# Fitting a minibinder to a DUF1330 protein

The surface this binder covers is a helical stretch of the target, the strands beside it and a few loop residues, a mixture of charged side chains, hydrophobic patches and exposed backbone. The target is a DUF1330 domain-containing protein from Eurotiomycetes, and the binder is a helical minibinder of 84 residues. All structures and outcomes here are computed predictions, not laboratory measurements.

Target sequence: MLVDNNTLLSKIPNSLPPDTPVIMLNLLQWNEKATYTQDYALPPCSGREAYMHRYIPAFSAIASKVGGFTVLYMGVPVSMLVGPEEDNNKWDIAALVKYPNIETFRRIVGSEEYATAALQHRDAALKDWRLFVTTESEP

Starting binder: SIEEEIEEMKEFIKAFAEAFDFSEEELEELLELFEEMVEDLFEKYDGDDDEEDEIQYDFPVVYFLSTLNKVVQEKKKKEEKKKQ

Computed backbone of the complex, before any changes:
């Protein structure tokens, strides 16, 4: 895992207006095999399986208690036409996830429930990750 | 197997509905939406000779979970309006 959750939380901007929806741009790269640091009494699985079958359901349940989320897009990267050469064929998933505001995102990933029920699956699943906070541009 | 994953998701939907106080009718509607998604998925792959027989179950499930979350947010809005 390239960044721990406390580092992620510290990078969340404080300058965004409190009611502005945000769209998170994601690039995800799976571990081939999920790499758990503790024995959770779970069957071994791939990184993709840990993320899709374990992390996302736990994340969804937590998010529903706060302000929720919307998956605007999820797709399979095919080719990086412009970018660093090391990024060509690196990424397994591209996704756009919308939140009602940045505080909703902070409350989800900063919650104790996330730390105990979801985070272990994210850390086990991902070899690398890009997460970019955006807001929609108005015409 | 995909059948096992489908049954696990149905159990998740039931637990989710209980956690957010969904009625039996609301739960049945959620399960019907999920089953409809699964049927559409199998129908799509069943008729395509040029594709590998590989079902992409994970992506539809992610979109379904996004829908489920939206349903919860609407339920919360309705309950807040009744209190006003």
């Amino acid at each position: 895992m390239l960044v721990d959750n406390n580092t992620l939380l510290s990078k969340i901007p404080n300058s965004l207006p409190p009611d502005t929806p945000v769209i998170m741009l994601n690039l995800l790269q799976w571990n081939e095999k999920a790499t758990y640091t503790q024995d959770y009494a779970l069957p071994p699985c791939s990184g993709r399986e840990a993320y899709m079958h374990r992390y996302i359901p736990a994340f969804s349940a937590i998010a529903s208690k706060v302000g929720g989320f919307t998956v605007l897009y999820m797709g399979v990267p095919v080719s990086m036409l412009v970018g660093p050469e090391e990024d060509n064929n690196k990424w397994d998933i591209a996704a756009l996830v919308k939140y009602p505001n940045i505080e909703t995102f902070r409350r989800i990933v900063g919650s104790e429930e996330y730390a105990t029920a979801a985070l272990q699956h994210r850390d086990a699943a991902l070899k690398d990750w890009r997460l970019f906070v955006t807001t929609e541009s108005e015409p | 197997s995909i059948e096992e994953e489908i049954e696990e998701m149905k159990e998740f939907i039931k637990a989710f509905a209980e956690a957010f106080d969904f009625s039996e009718e609301e739960l049945e509607e959620l399960l019907e939406l999920f089953e409809e998604m699964v049927e559409d998925l199998f129908e799509k792959y069943d008729g395509d000779d040029d594709e590998e027989d590989e079902i992409q179950y994970d992506f539809p499930v992610v979109y379904f979970l996004s829908t489920l979350n939206k349903v919860v947010q609407e339920k919360k809005k309705k309950e807040e309006k009744k209190k006003q």

At the start, the binder's third helix makes most of the contacts, while its first helix touches target H53, P57, S64 and K65. Each step alters the baseline, meaning the best design so far, and its replacements carry forward only if they improve on it.

## Step 1: F12→L and Q56→Y

Is the variant with F12→L and Q56→Y predicted to bind less well than the baseline?

Result: Yes, far less well. In the baseline, first-helix F12 rests against target P57, and third-helix Q56 only grazes target R48. The variant cannot be placed reliably on the target, and neither replacement can be blamed alone.

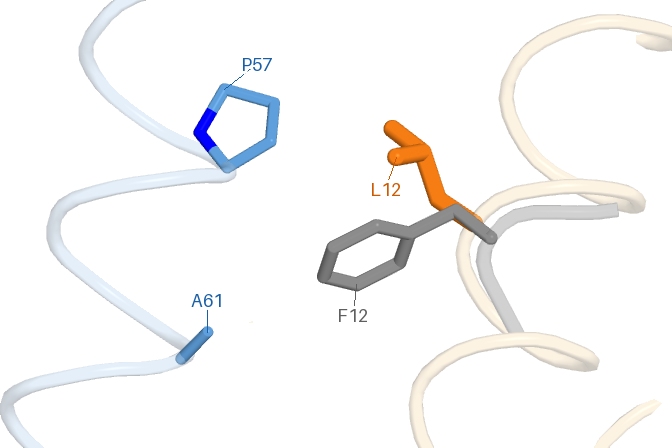
Binder F12→L near target P57 and A61, with the old side chain in gray, the new one in orange and target residues in blue. In every panel, a dashed line is a polar contact in that particular model; only those that persist from model to model count as bonds in the text.

## Step 2: N69→W

What would you predict N69→W does to target engagement?

Result: Engagement is predicted to be much weaker. Binder N69, in the third helix, hydrogen-bonds to target S64 and the backbone of target F69, and lies against target G68. With tryptophan, no dependable binding arrangement emerges. The double ring is probably too large for a spot so near the target's backbone.

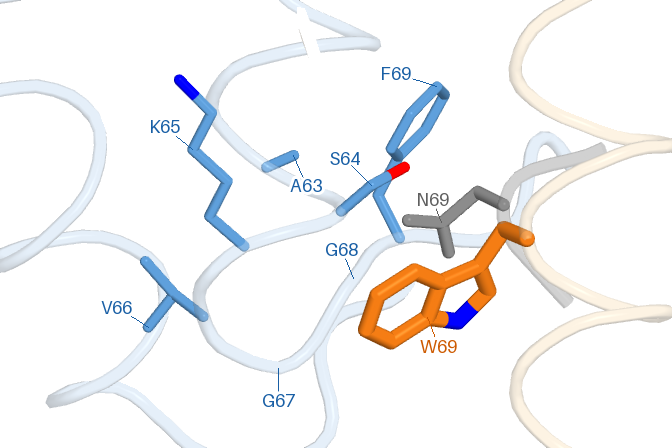
Binder N69→W, overlaid on the earlier design's pose, with target residues A63 through F69.

## Step 3: Q73→V

Compared with the baseline, does Q73→V improve predicted binding?

Result: No, it declines sharply. Binder Q73, further along the third helix, hydrogen-bonds to the backbone of target S64 and touches target G67. The valine variant's placement is uncertain, plausibly because a short, nonpolar side chain cannot supply that bond.

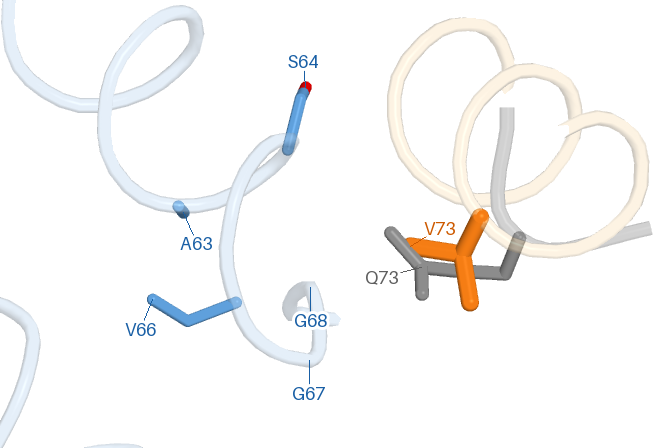
Binder Q73→V beside target A63, S64, V66, G67 and G68.

## Step 4: V72→A

Is the V72→A variant expected to bind less well than the baseline?

Result: Yes, less well. Third-helix V72 only brushes target S64, yet trimming it to alanine leaves the binder without a well-defined position. So light a contact does not readily explain the loss.

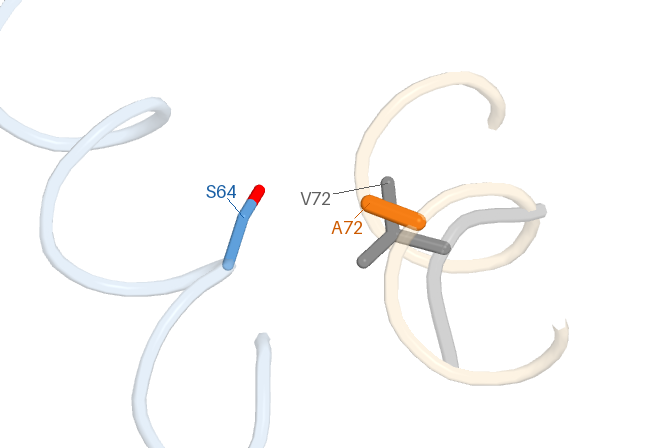
Binder V72→A beside target S64.

## Step 5: D58→Y

What consequence do you expect D58→Y to have for engagement?

Result: Weaker engagement is predicted. Third-helix D58 forms a salt bridge with target R48, touches target M52 and hydrogen-bonds to target H53. Tyrosine keeps the latter two interactions but has no charge for the bridge. Binder E51 pairs with R48 instead, while binder F59 and L65 lose touch with target M52 and P57, respectively. A small acidic residue seems to suit this position better.

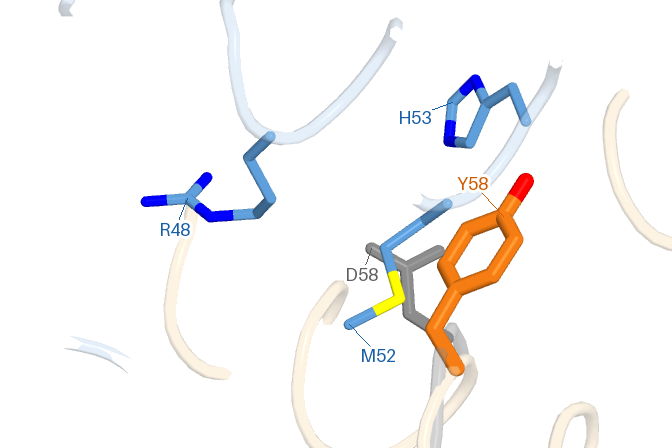
Binder D58→Y with target R48, M52 and H53.

## Step 6: F20→L

Does F20→L improve on the baseline's predicted binding?

Result: No, it falls steeply. Binder F20, in the first helix, lies across target S64 and K65. With leucine, the complex has no convincing arrangement. Leucine is hydrophobic too, so the size and flat face of the phenyl ring may be what matters.

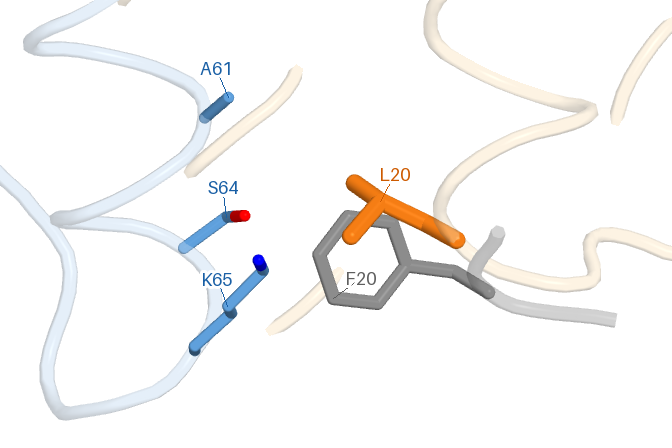
Binder F20→L with target A61, S64 and K65.

## Step 7: L65→E

Is the L65→E variant predicted to hold the target less well than the baseline?

Result: Yes, far less well. Third-helix L65 nestles against target I56 and P57, whereas the glutamate variant finds no reliable fit. Burying a charge against these nonpolar residues probably strips it of water without offering a partner.

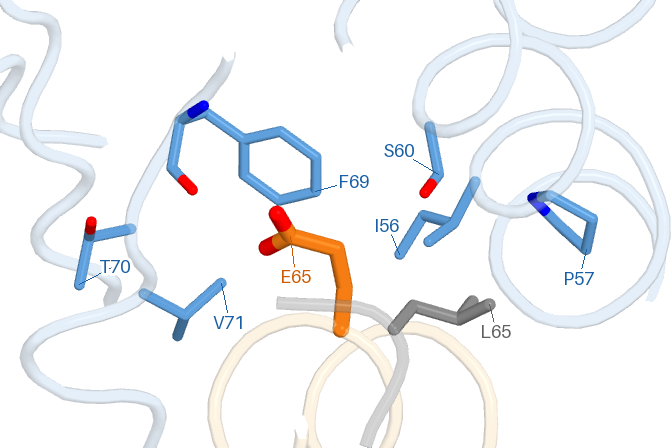
Binder L65→E, overlaid on the earlier design's pose, with target I56, P57, S60, F69, T70 and V71.

## Step 8: K76→T

How do you expect K76→T to affect engagement?

Result: Modelled engagement weakens. Binder K76, in the third helix, hydrogen-bonds to the backbone of target S64 and K65. Threonine makes no lasting contact with the target. Its shorter reach is likely part of the reason.

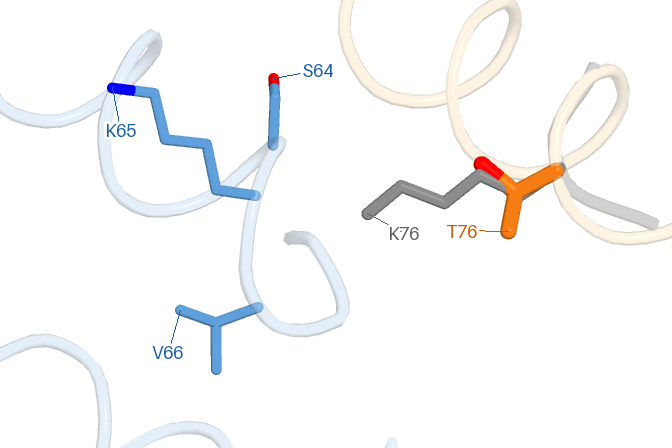
Binder K76→T near target S64, K65 and V66.

## Step 9: N69→F

Set against the baseline, does N69→F improve predicted binding?

Result: No, it declines greatly. Phenylalanine cannot form the hydrogen bonds that asparagine's side chain offers to target S64 and F69, and the binder's position becomes uncertain. Together with the tryptophan result, this suggests that the site cannot accommodate a bulky ring.

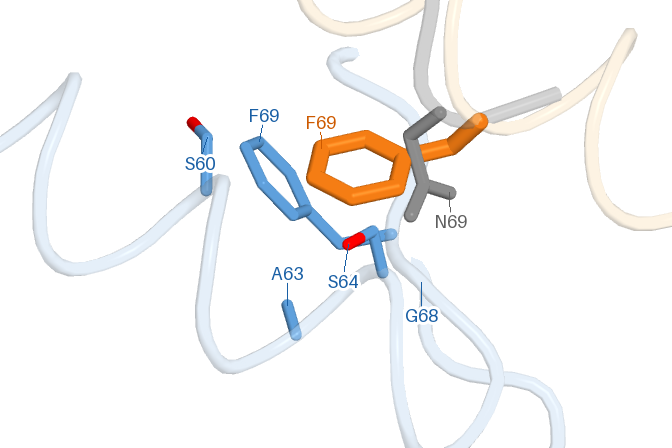
Binder N69→F among target S60, A63, S64, G68 and F69.

## Step 10: Y63→K

Is the Y63→K variant expected to bind less well than the baseline?

Result: Yes, less well. Third-helix Y63 covers target strand residues V71 and Y73 and hydrogen-bonds to the backbone of target M74. The lysine variant has no trustworthy placement. A flexible, charged chain is probably a poor substitute for a broad ring tipped with a hydroxyl.

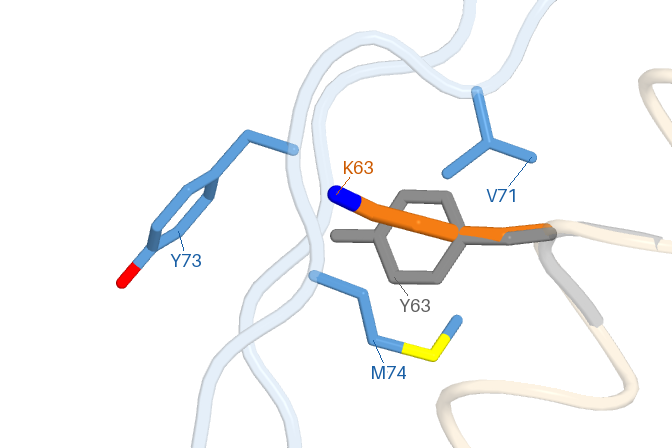
Binder Y63→K with target V71, Y73 and M74.

## Step 11: Y63→H and Q73→R

What do you predict for engagement when Y63→H and Q73→R come together?

Result: Much weaker engagement is predicted. Binder Y63 and Q73 hydrogen-bond to the target's backbone at M74 and S64, respectively, and without them no clear binding mode appears. Histidine may be too short and arginine too long, but their effects cannot be separated.

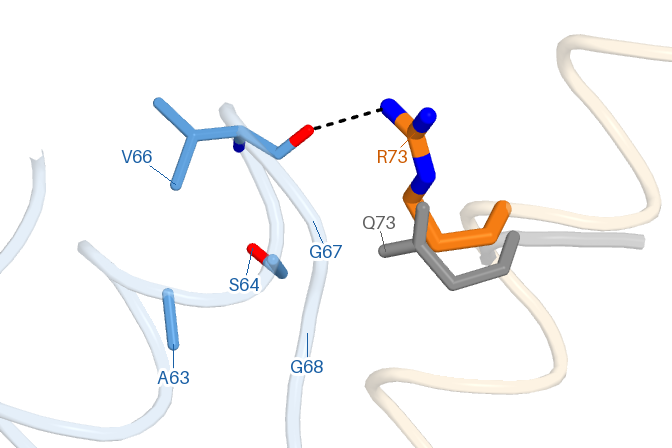
Binder Q73→R beside target A63, S64, V66, G67 and G68.

## Step 12: K76→R

Compared with the baseline, does the K76→R version have better predicted binding?

Result: No, it declines. Arginine preserves lysine's hydrogen bonds to the backbone of target S64 and K65 and adds packing against K65. The contacts do not explain this loss.

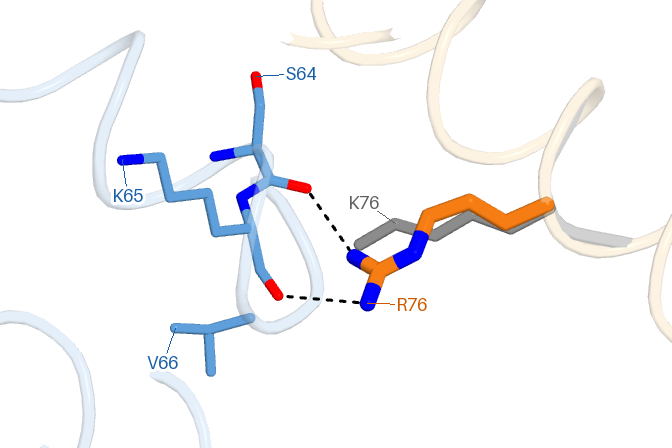
Binder K76→R near target S64, K65 and V66.

## Step 13: L41→V

Is the L41→V variant predicted to bind less well than the baseline?

Result: No, it is predicted to bind better, and it becomes the baseline. Position 41 sits in the binder's second helix, where neither residue makes sustained contact with the target. Elsewhere, binder V62 gains a contact with target M52. The smaller side chain may alter how the binder's helices settle together, though the contacts do not establish this.

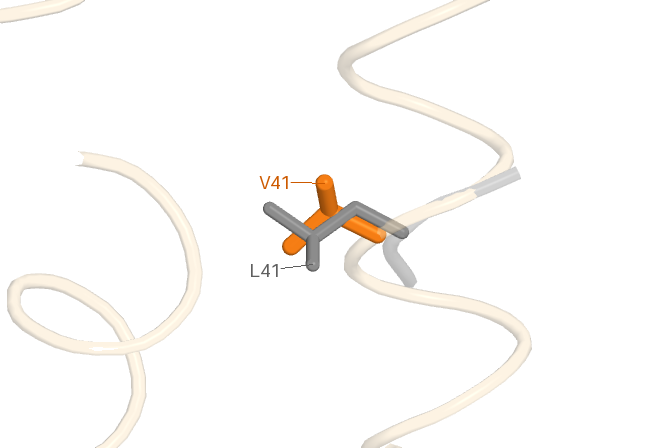
Binder L41→V, with no target residue near enough to be drawn.

## Step 14: T67→K and N69→T

What consequence do you predict for engagement from T67→K with N69→T?

Result: Stronger engagement is predicted, and both join L41→V in the baseline. Third-helix position 67 has no persistent target contact before or after. Binder T69 gives up asparagine's hydrogen bond to target S64, keeps the one to the backbone of target F69, and fits against target S60, S64, G68 and F69.

Nearby, binder Y63 gains packing with target M74, and binder S66 with target F69 and T70. Binder F12 loses contact with target A61, and binder V62 with target M52 and V71. A compact, polar threonine plausibly fits where large rings do not, but neither replacement is tested alone, so the gain belongs to the pair.

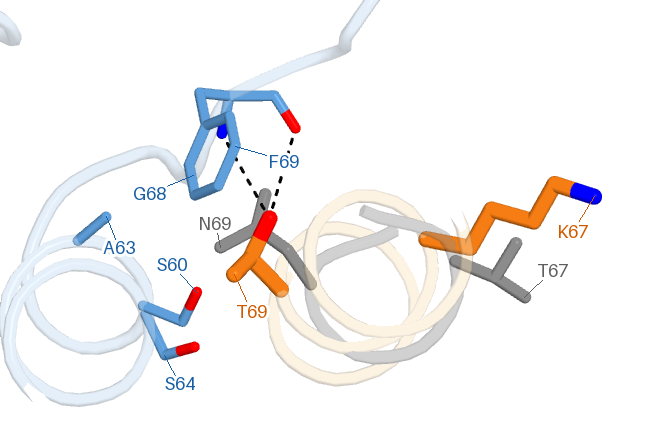
Binder N69→T and T67→K, with target S60, A63, S64, G68 and F69.

## Step 15: F59→I

Does F59→I improve predicted binding over the baseline?

Result: Yes, it improves, and the replacement carries forward. Third-helix F59 touches target M52, M74, G75, V76 and I93, and isoleucine retains only M74, G75 and I93. However, binder Y63 picks up packing against target Y73, and binder S66 a hydrogen bond to the backbone of target V71. A smaller hydrophobic residue may let the helix sit better along the strands.

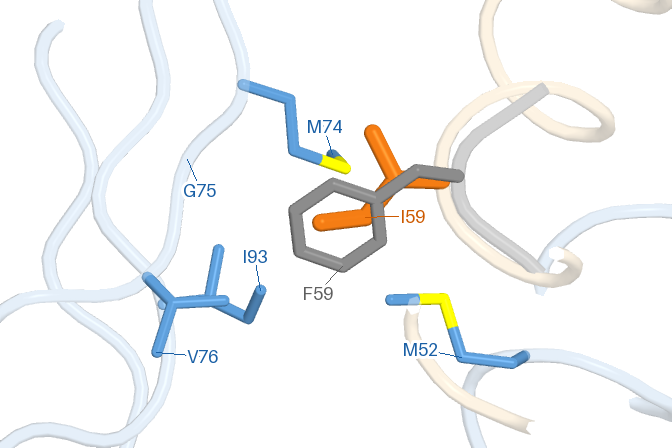
Binder F59→I among target M52, M74, G75, V76 and I93.

## Step 16: F20→H

Is the F20→H variant expected to bind less well than the baseline?

Result: Yes, far less well. Histidine touches target S64 and hydrogen-bonds to it, but loses phenylalanine's contact with target K65. Binder E5 also loses its hydrogen bond to target H53, and binder E54 loses both its salt bridge to target R48 and its proximity to the like-charged target E49. The new bond apparently cannot make up for a larger, nonpolar ring.

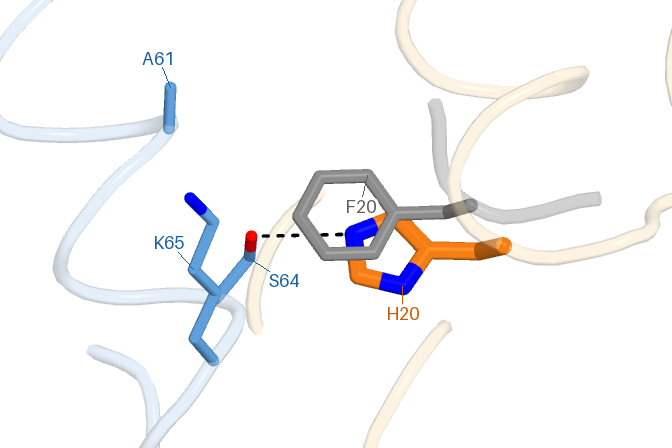
Binder F20→H with target A61, S64 and K65.

## Step 17: F20→L and E54→R

How would you expect F20→L with E54→R to affect engagement?

Result: Predicted engagement is much weaker. Where binder F20 covers target S64 and K65, leucine only skims S64. Third-helix E54 forms a salt bridge with target R48, which the like-charged arginine hardly contacts. Binder E51 bridges to R48 instead, but both it and binder E5 come near the negative target E49, and E5 loses its bond to target H53. F20→L alone is very costly in step 6, so the share owed to E54→R is unclear.

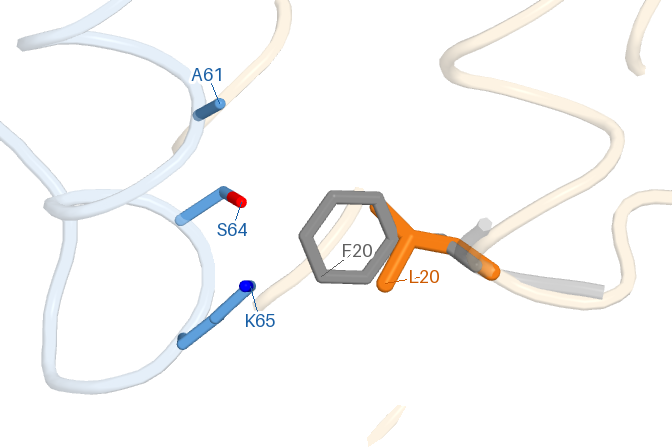
Binder F20→L beside target A61, S64 and K65.

## What this target wants

The best design carries L41→V, F59→I, T67→K and N69→T. It is predicted to bind far better than the start, and its interface is modelled with confidence.

Final binder: SIEEEIEEMKEFIKAFAEAFDFSEEELEELLELFEEMVEDVFEKYDGDDDEEDEIQYDIPVVYFLSKLTKVVQEKKKKEEKKKQ

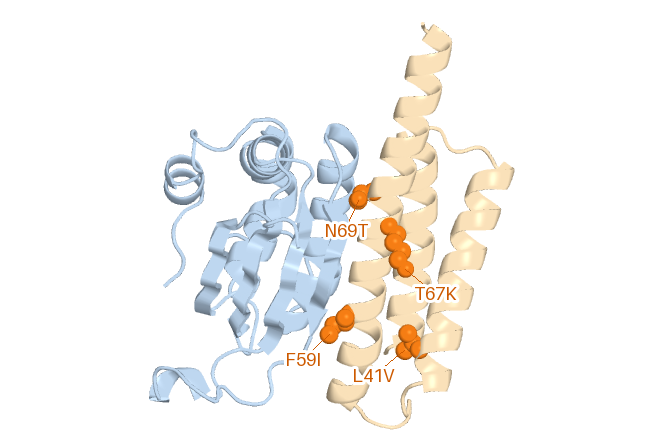
The whole final complex, with the target in pale blue, the binder in pale orange and side chains that differ from the start as orange spheres.

The predictions favor a third helix that combines hydrophobic packing with hydrogen bonds to the target's backbone. Binder I59, V62, Y63 and L65 cover the nonpolar surface, with isoleucine preferred to phenylalanine at 59. Binder Y63, S66, T69, Q73 and K76 bond to the backbone, and position 69 appears to need a compact, polar side chain, with threonine favored in the company of K67. Acidic E54 and D58 on the binder meet target R48.

In the binder's first helix, the predictions strongly favor phenylalanine at 20 and are consistent with keeping F12, which is changed only as part of a pair. They also favor valine at 41 and 72, despite little or no direct contact when those positions are tested. They disfavor bulky rings at 69, leucine or histidine at 20, tyrosine at 58, lysine at 63, glutamate at 65, valine at 73, and threonine or arginine at 76.